The target was a DUF4489 domain-containing protein from Bacillota.

Target sequence: MNSLSKTHSKDDCEPSRKFHKECDVLLKCGNLGSATIPSYSTTPVTVTSLTVNTSRFQNPCTKLEFTSNIAVTAGATAGFTLSFQIFKICTNQLVAVPVGPSFNFNQPTGAAGTDAFTFFVCDCDSCFNDCCTYTVVVTPTGGAGSGSGIVTNATLAAIVVDNTSQCGC

Starting binder, a nanobody numbered sequentially along its chain: QVQLVESGGGLVQAGGSLRLSCAASRSGIFILLMGWYRQAPGKQRELVADIGLFGNTKYADSVKGRFTIARDNAKNTAYLQMNSLKPEDTAVYYCNAVYLLIPILELWGQGTQVTVSS

Computed backbone of the complex, before any changes:
Amino acid sequence: MNSLSKTHSKDDCEPSRKFHKECDVLLKCGNLGSATIPSYSTTPVTVTSLTVNTSRFQNPCTKLEFTSNIAVTAGATAGFTLSFQIFKICTNQLVAVPVGPSFNFNQPTGAAGTDAFTFFVCDCDSCFNDCCTYTVVVTPTGGAGSGSGIVTNATLAAIVVDNTSQCGC
Amino acid sequence: QVQLVESGGGLVQAGGSLRLSCAASRSGIFILLMGWYRQAPGKQRELVADIGLFGNTKYADSVKGRFTIARDNAKNTAYLQMNSLKPEDTAVYYCNAVYLLIPILELWGQGTQVTVSS
């Protein structure tokens, strides 16, 4: 059907453009989290999580965005290195699986300070269940003499769209 | 339920070597941290070594340069190579693993005796 005329004033203030699509978008923002990382730690910690229900989407594709501040303590004699990995576990799954790659934060030797640290991943693979919890796990990867720090203001947000031709992009 | 299967202990002369192994009983899980603690009679359990998912390691000062920890992520197995063993290394060695089931959970092995004779 060709009810959408591209030749007739579609670039004007015509209201019909706002009614072309009936595609839904889900935005979900998580709560703030934090994690304290002691010197020369190897212990992974959970910094934040977010549960997303995509059951109303036929072919969901979820963009996950993580934001945080990372404060590195003054007086460190070696660098401070963290690896961030998002995992998901959905209803009826027994174990969490990684989503996307890991992302590294590295503060070289001797520096103290606070930096914003953000990354995103996309999860467009179908899962067995439409309700999944995404968890951000932080792993310290520095060696002996590594500094300490705090991951603060950590939050995870999700935007879900339907990845089908019916929703036209 | 995930279990840790330990092997490789035993009796050895001072200056000798042993290699401990610890395998998770289930494939397909992501173990975030694996390592060993040890406990000698009358003493508290202490960390010997651990290794994270990304190959990052930590060693007790008393074993640095003599012990090496490694892991095979495909098999969810860690290995502790113990060289230049001393009588003070005599203890029960416990495998420890940390994994994500929301929240993060910790597992312990049953323990492996290591005895170093002088």

All structures, and all judgments of whether a swap strengthened, weakened or preserved binding, were computed rather than measured.

In the first trial, Phe54Ser/Lys58Trp probably left the binder holding the target far less tightly. In CDR2, Phe54 had rested on the target's Ser83, Ser102, Thr139 and Thr141, while Lys58 had lain against target Tyr40 and Thr42 and hydrogen-bonded to the Tyr40 backbone. The variant could not be placed reliably, and either the lost ring or the bulky tryptophan may have been responsible. The starting design remained the baseline.

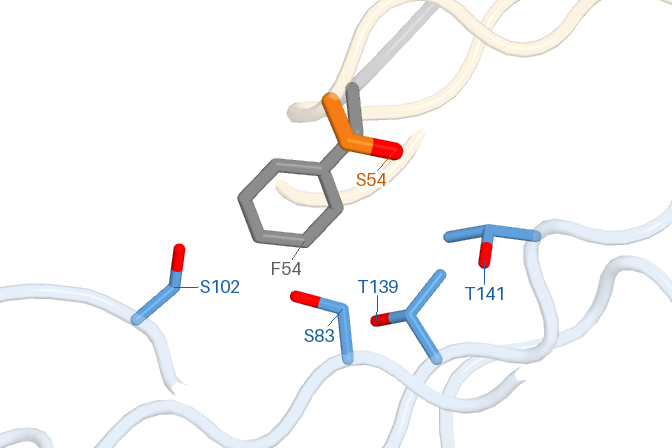
Phe54Ser beside target Ser83, Ser102, Thr139 and Thr141, with the old side chain gray, the new one orange and target residues blue. These views use one predicted model apiece and draw its polar contacts as dashes; the discussion ignores those that don't recur across predictions.

Binding was next evaluated for Phe54Tyr/Leu100Pro, which was predicted to help greatly. Tyr54 kept the phenylalanine's contacts and added a hydroxyl, plausibly a good match for serines and threonines. In CDR3, Pro100 still sat on target Phe87 and Ala96, while the contact with target Thr135 passed to binder Ile102. Neither swap was tested alone, and both entered the baseline.

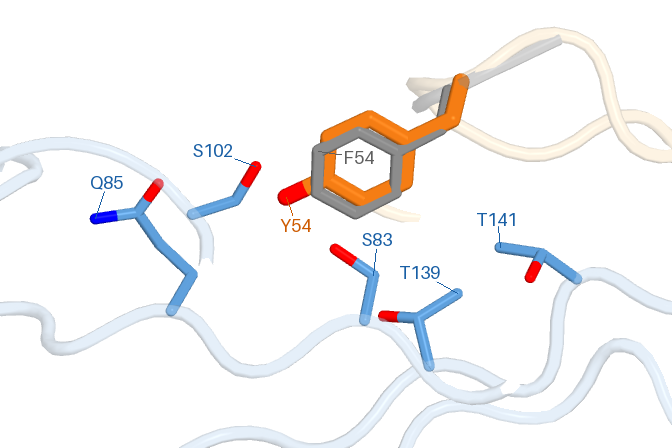
Phe54Tyr with target Ser83, Gln85, Ser102, Thr139 and Thr141.

According to the model, Phe30Gly/Ile102Tyr likely diminished binding severely. Phe30 in CDR1 had covered target Phe87 and Pro98, and Ile102 had nestled against target Ile89, Thr133 and Thr135. No dependable pose emerged, perhaps because glycine stripped away nonpolar contact or because tyrosine needed too much room. The pair was dropped.

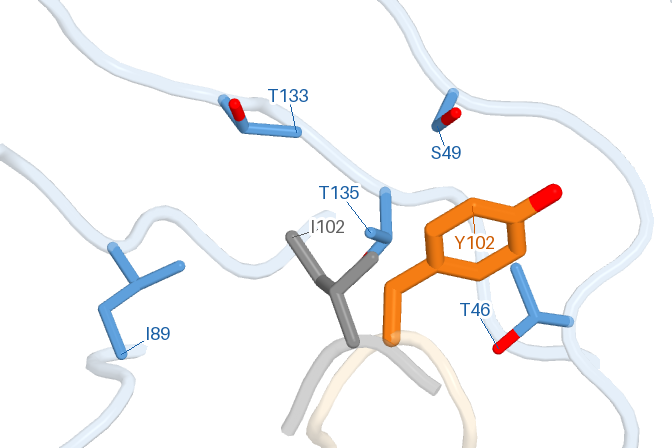
Ile102Tyr, overlaid on the baseline pose, with target Thr46, Ser49, Ile89, Thr133 and Thr135.

For predicted binding, Gly52Asn was beneficial. This CDR2 glycine had made no lasting contact, whereas asparagine hydrogen-bonded to the backbone of target Thr42 and Pro140 and leaned on Thr139. Binder Asn56 shifted its hydrogen bond from the target's Pro140 backbone to that of Thr141, and binder Ile104 reached target Val137. A small amide apparently filled a gap lined with backbone polar groups, and it joined the baseline.

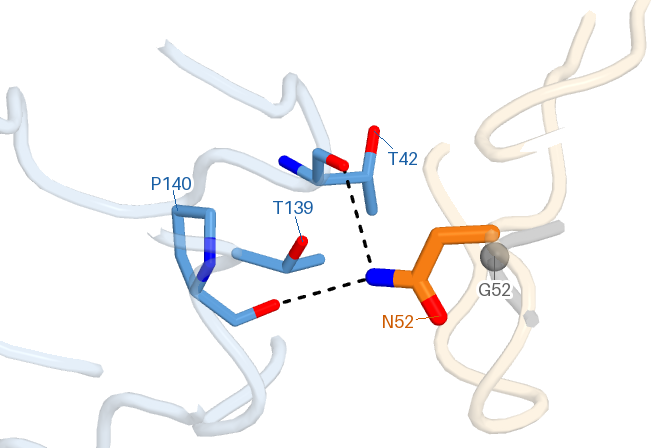
Gly52Asn with target Thr42, Thr139 and Pro140.

As a variant of the baseline, Ile29Val/Leu101Gly was predicted to be a stronger binder. Val29 in CDR1 kept the isoleucine's contact with target Val95. Leu101 in CDR3 had only grazed target Ile89 and the Leu94 to Ala96 loop, and glycine merely brushed target Thr135. These contacts did not explain the gain. Both swaps were carried forward.

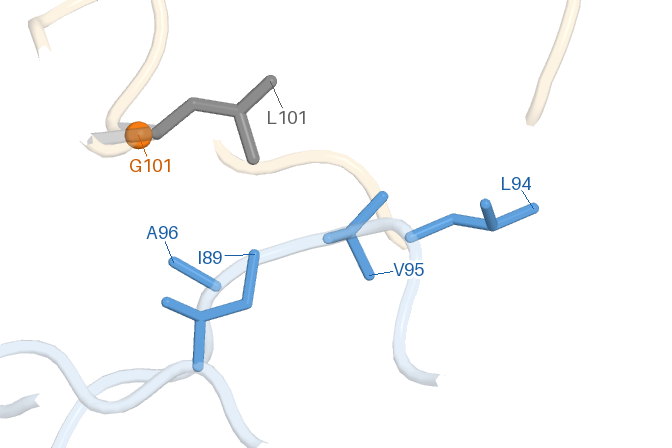
Leu101Gly with target Ile89, Leu94, Val95 and Ala96.

Scoring of Leu32Ile/Tyr54Gly placed its predicted binding far below the baseline. Ile32 in CDR1 met target Pro44 and Phe87 as leucine had. Tyr54, which by then hydrogen-bonded to target Ser83 and covered Thr139 and Thr141, gave way to a glycine with no stable contact, and binder Val29 slipped off target Val95. The missing ring seemed the likelier cause, though it was not isolated, and neither swap was kept.

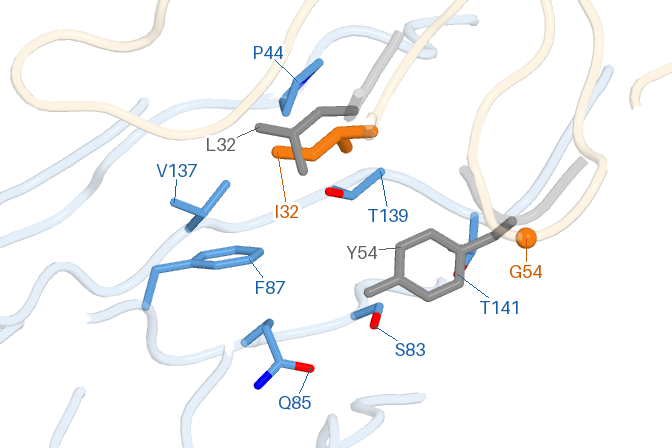
Leu32Ile/Tyr54Gly with target Pro44, Ser83, Gln85, Phe87, Val137, Thr139 and Thr141.

Gly28Ser/Leu33Arg, both in CDR1, probably loosened the binder's hold drastically. Gly28 had stayed clear of the target, but Leu33 had pressed against its Thr42 and Pro44. The variant found no credible pose and was discarded. A long, charged arginine may have suited that snug site poorly, although the serine could have contributed.

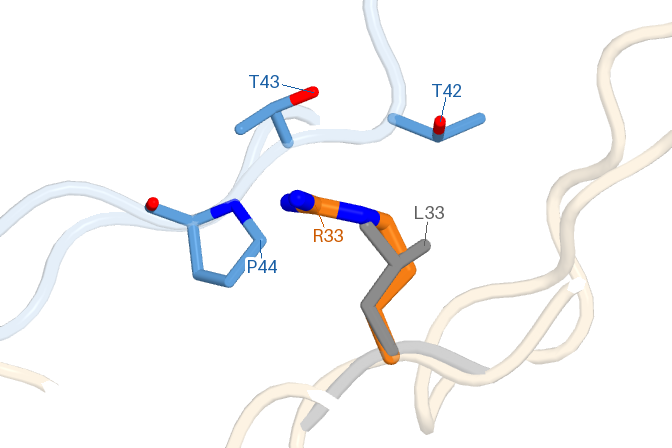
Leu33Arg, overlaid on the baseline pose, with target Thr42, Thr43 and Pro44.

Binding was then evaluated for Asp50Tyr, which was predicted to hurt it badly. Asp50 in CDR2 had hydrogen-bonded to target Thr42, and with tyrosine the binder's position became uncertain. The ring presumably removed that bond and crowded the target's loop, so aspartate stayed.

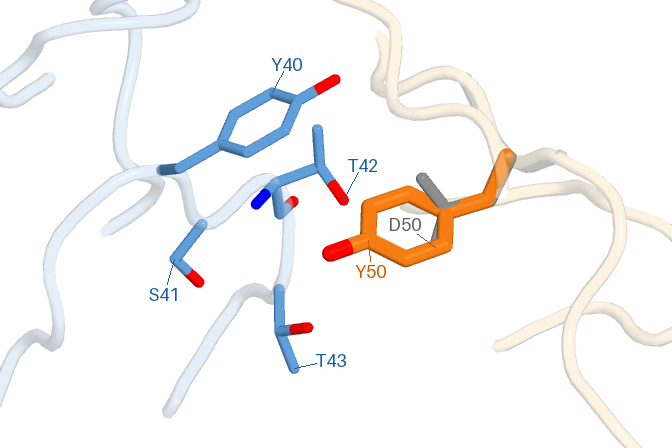
Asp50Tyr, overlaid on the baseline pose, with target Tyr40, Ser41, Thr42 and Thr43.

From what the model said, Val98Ile likely had little effect on binding. Both side chains at this CDR3 position only skimmed target Pro44, and binder Ile104 lost a contact with target Thr46. The extra methyl group seemed to find nothing useful, and the baseline stood.

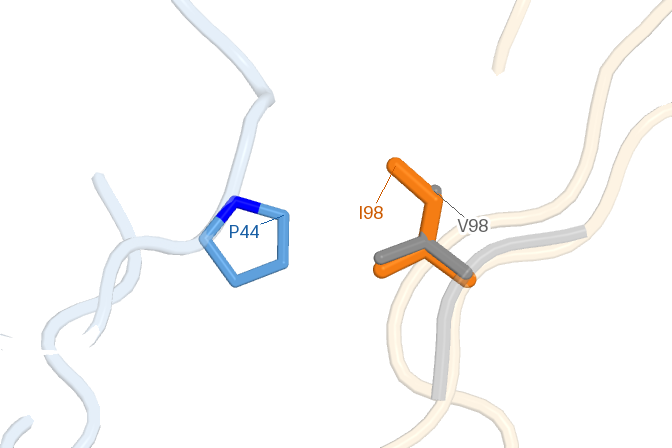
Val98Ile with target Pro44.

For computed binding, Arg26Gly was inconsequential. Arg26 in CDR1 had just brushed target Leu94, and glycine made no regular contact. The side chain and its charge appeared dispensable at this edge of the interface, but the swap was not adopted.

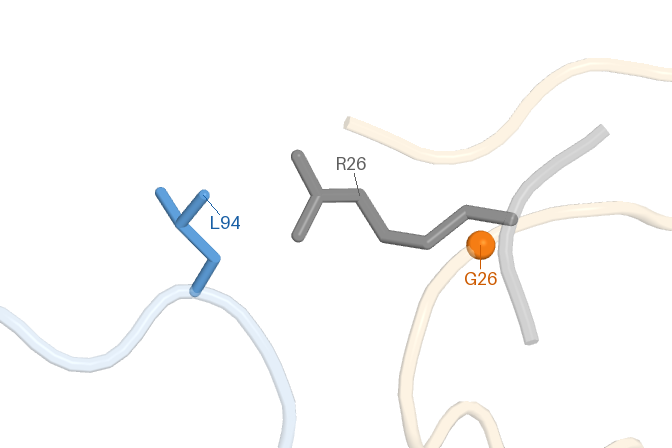
Arg26Gly with target Leu94.

Built on the baseline, Asn52Trp/Pro100Glu was a far weaker binder in the prediction. No trustworthy pose remained. Tryptophan could hardly have copied the asparagine's bonds to the target's Thr42 and Pro140 backbone, and glutamate brought charge to where proline had met nonpolar target Phe87 and Ala96. Either might have sufficed, and both were dropped.

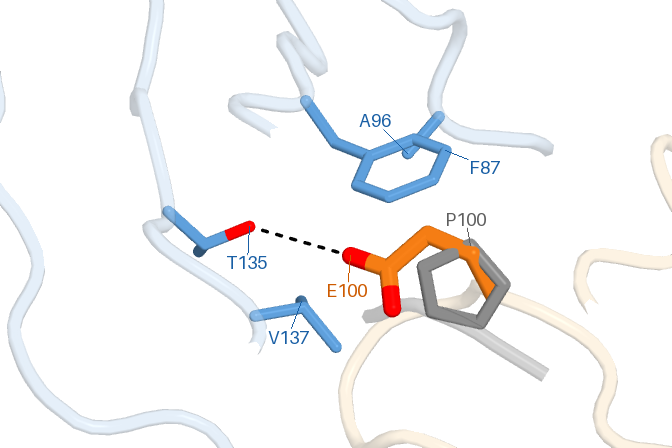
Pro100Glu with target Phe87, Ala96, Thr135 and Val137.

Scoring of Pro100Leu/Ile102Leu put its predicted binding about level with the baseline. Leu100 kept target Phe87 and Ala96, regained Thr135 and formed a backbone-to-backbone hydrogen bond with Ala96, which proline cannot donate. Leu102 held target Ile89 but lost Thr133 and Thr135. Gains and losses may have cancelled, or both sites may simply accept similar nonpolar residues. The baseline was unchanged.

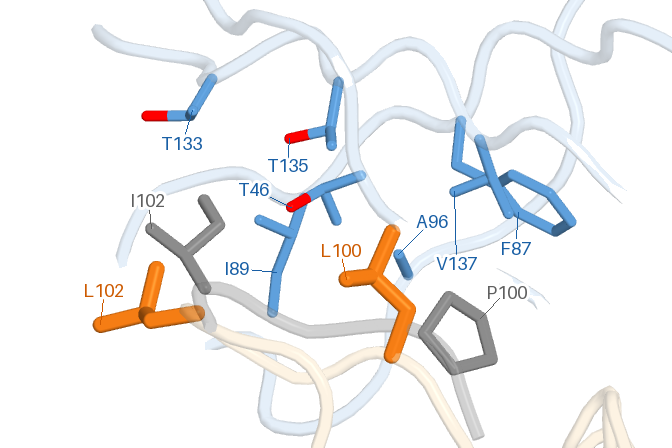
Pro100Leu/Ile102Leu with target Thr46, Phe87, Ile89, Ala96, Thr133, Thr135 and Val137.

Thr57Phe probably left the binder attached about as tightly. Either residue at this CDR2 position hardly reached target Tyr40 and Thr42. Nearby, binder Asn56 changed hydrogen-bond partners and binder Lys58 lost its bond to the target's Tyr40 backbone, with no apparent net effect. The swap was not retained.

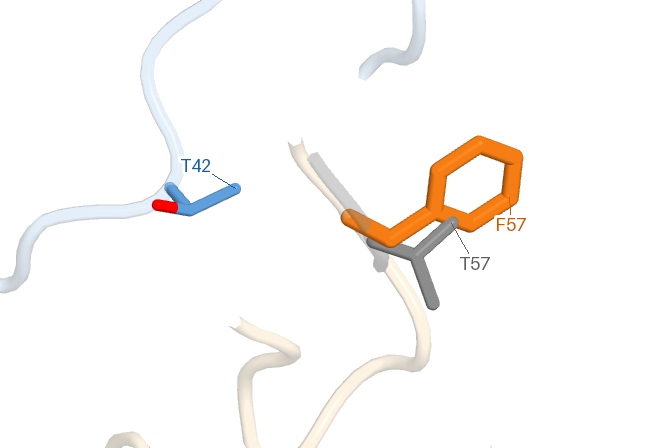
Thr57Phe with target Thr42.

Binding was evaluated for Tyr54Arg/Pro100Asp, which was predicted to harm it heavily. The ring over target Ser83, Thr139 and Thr141 was gone, and an acid again replaced the proline beside target Phe87 and Ala96. The model could not settle on a pose, so the separate effects stayed unknown and the pair was rejected.

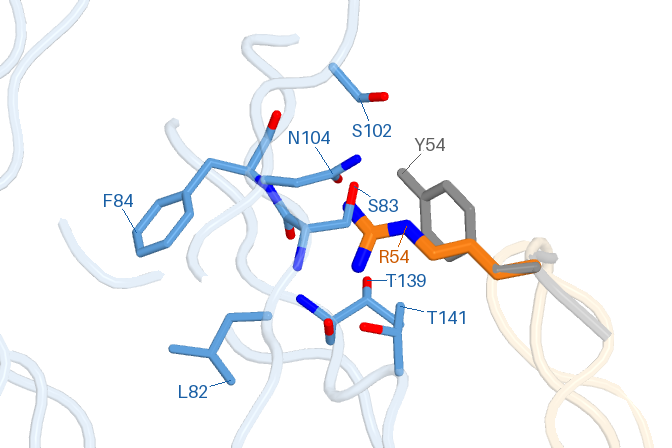
Tyr54Arg, overlaid on the baseline pose, with target Leu82, Ser83, Phe84, Ser102, Asn104, Thr139 and Thr141.

By the model's account, Phe30Trp/Tyr59Arg likely made little difference to binding. Trp30 covered target Phe87 and Pro98 as phenylalanine had, suggesting room for a larger ring. Arg59 in CDR2 gave up the tyrosine's backbone hydrogen bond to target Tyr40, and binder Ile102 lost target Thr135. Neither swap entered the baseline.

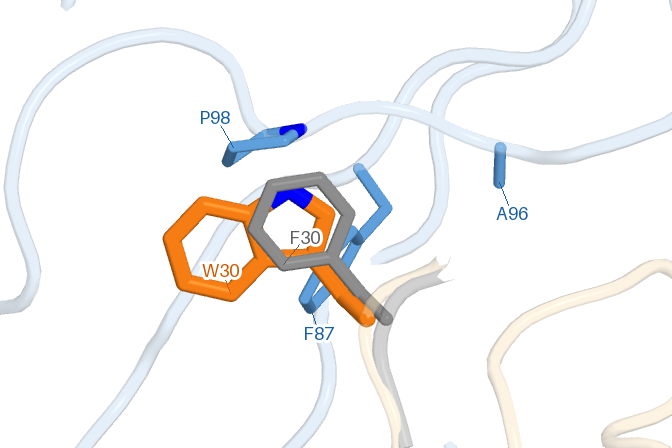
Phe30Trp with target Phe87, Ala96 and Pro98.

For predicted binding, Leu32Asp was very harmful. Leucine had bridged target Pro44 and Phe87, but aspartate reached only Pro44, and binder Lys58 came away from target Tyr40. A carboxylate was probably costly to bury on this nonpolar patch, and leucine stayed.

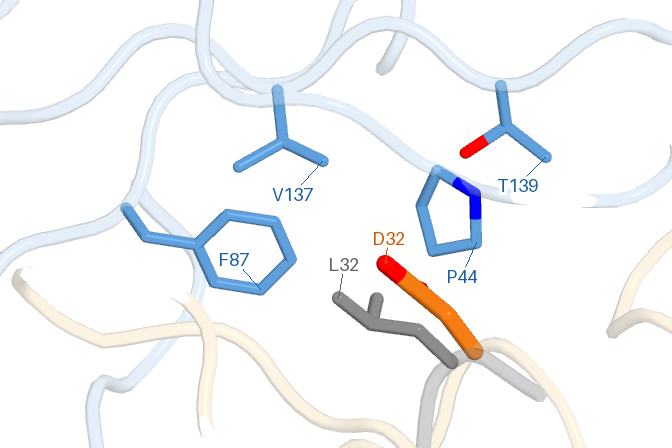
Leu32Asp with target Pro44, Phe87, Val137 and Thr139.

As a variant of the baseline, Leu32Arg/Thr57Ile was expected to be a much weaker binder. It yielded no convincing pose and was set aside. Position 57, only marginally near target Tyr40 and Thr42, had already tolerated phenylalanine, so suspicion fell on arginine. The patch at target Pro44 and Phe87 seemed to disfavor charge of either sign.

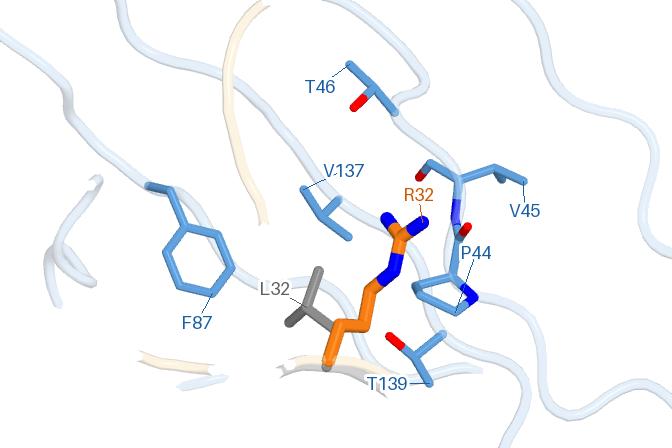
Leu32Arg, overlaid on the baseline pose, with target Pro44, Val45, Thr46, Phe87, Val137 and Thr139.

Scoring of Leu53Val/Asn56Arg, both in CDR2, placed its predicted binding above the baseline. Neither residue at position 53 engaged the target consistently. Asn56 had bonded to the backbone of target Thr141, and arginine extended this to the Ser41 and Gly142 backbone while lying along Thr42, Pro140 and Thr141. Binder Leu32 gained target Val137, and binder Lys58 let go of target Tyr40. Arginine's reach and hydrogen-bond donors plausibly suited these loops, though the swap was not tested alone. Both were kept.

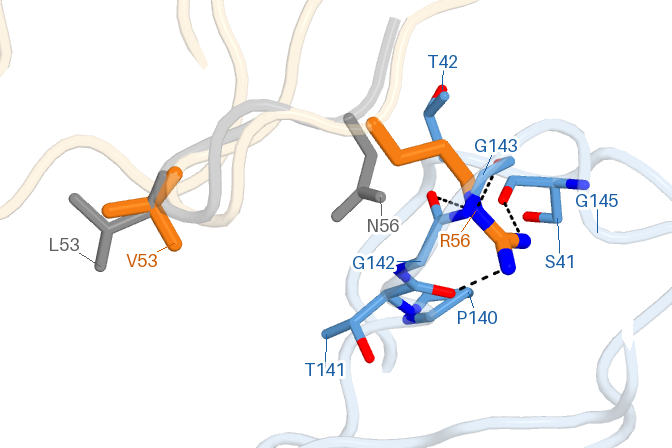
Leu53Val/Asn56Arg with target Ser41, Thr42, Pro140, Thr141, Gly142, Gly143 and Gly145.

That variant was the best overall, with a confidently modelled interface and predicted binding far better than the start. It carried Ile29Val/Gly52Asn/Leu53Val/Phe54Tyr/Asn56Arg/Leu100Pro/Leu101Gly.

Final sequence: QVQLVESGGGLVQAGGSLRLSCAASRSGVFILLMGWYRQAPGKQRELVADINVYGRTKYADSVKGRFTIARDNAKNTAYLQMNSLKPEDTAVYYCNAVYPGIPILELWGQGTQVTVSS

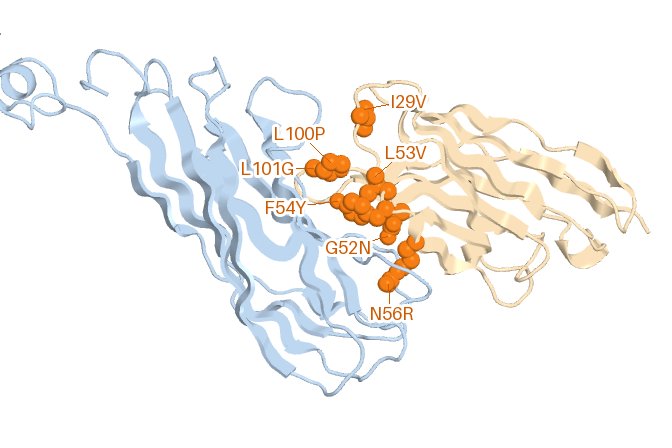
The whole final complex, with the target pale blue, the binder pale orange and side chains differing from the start as orange spheres.

The predictions favored nonpolar cover for the target's surface around Pro44, Phe87 and Ile89. On the binder, that meant an aromatic ring at 30, leucine at 32 and 33, proline or leucine at 100, and isoleucine or leucine at 102, with Ile104 against target Pro44 and Val45.

Around target Thr42 and Thr139 to Gly142, they favored hydrogen bonding, much of it to the backbone, from binder Asp50, Asn52 and Arg56, with Tyr54 spanning target Ser83, Thr139 and Thr141. Binder positions 26, 57, 59 and 98 appeared tolerant of the swaps tried.

The clearest things to avoid were charge at binder position 32 and a bulky ring at 50. On evidence from paired swaps only, the predictions also disfavored losing the ring at 30 or 54, arginine at 33, an acid at 100, and large aromatics at 52, 58 or 102.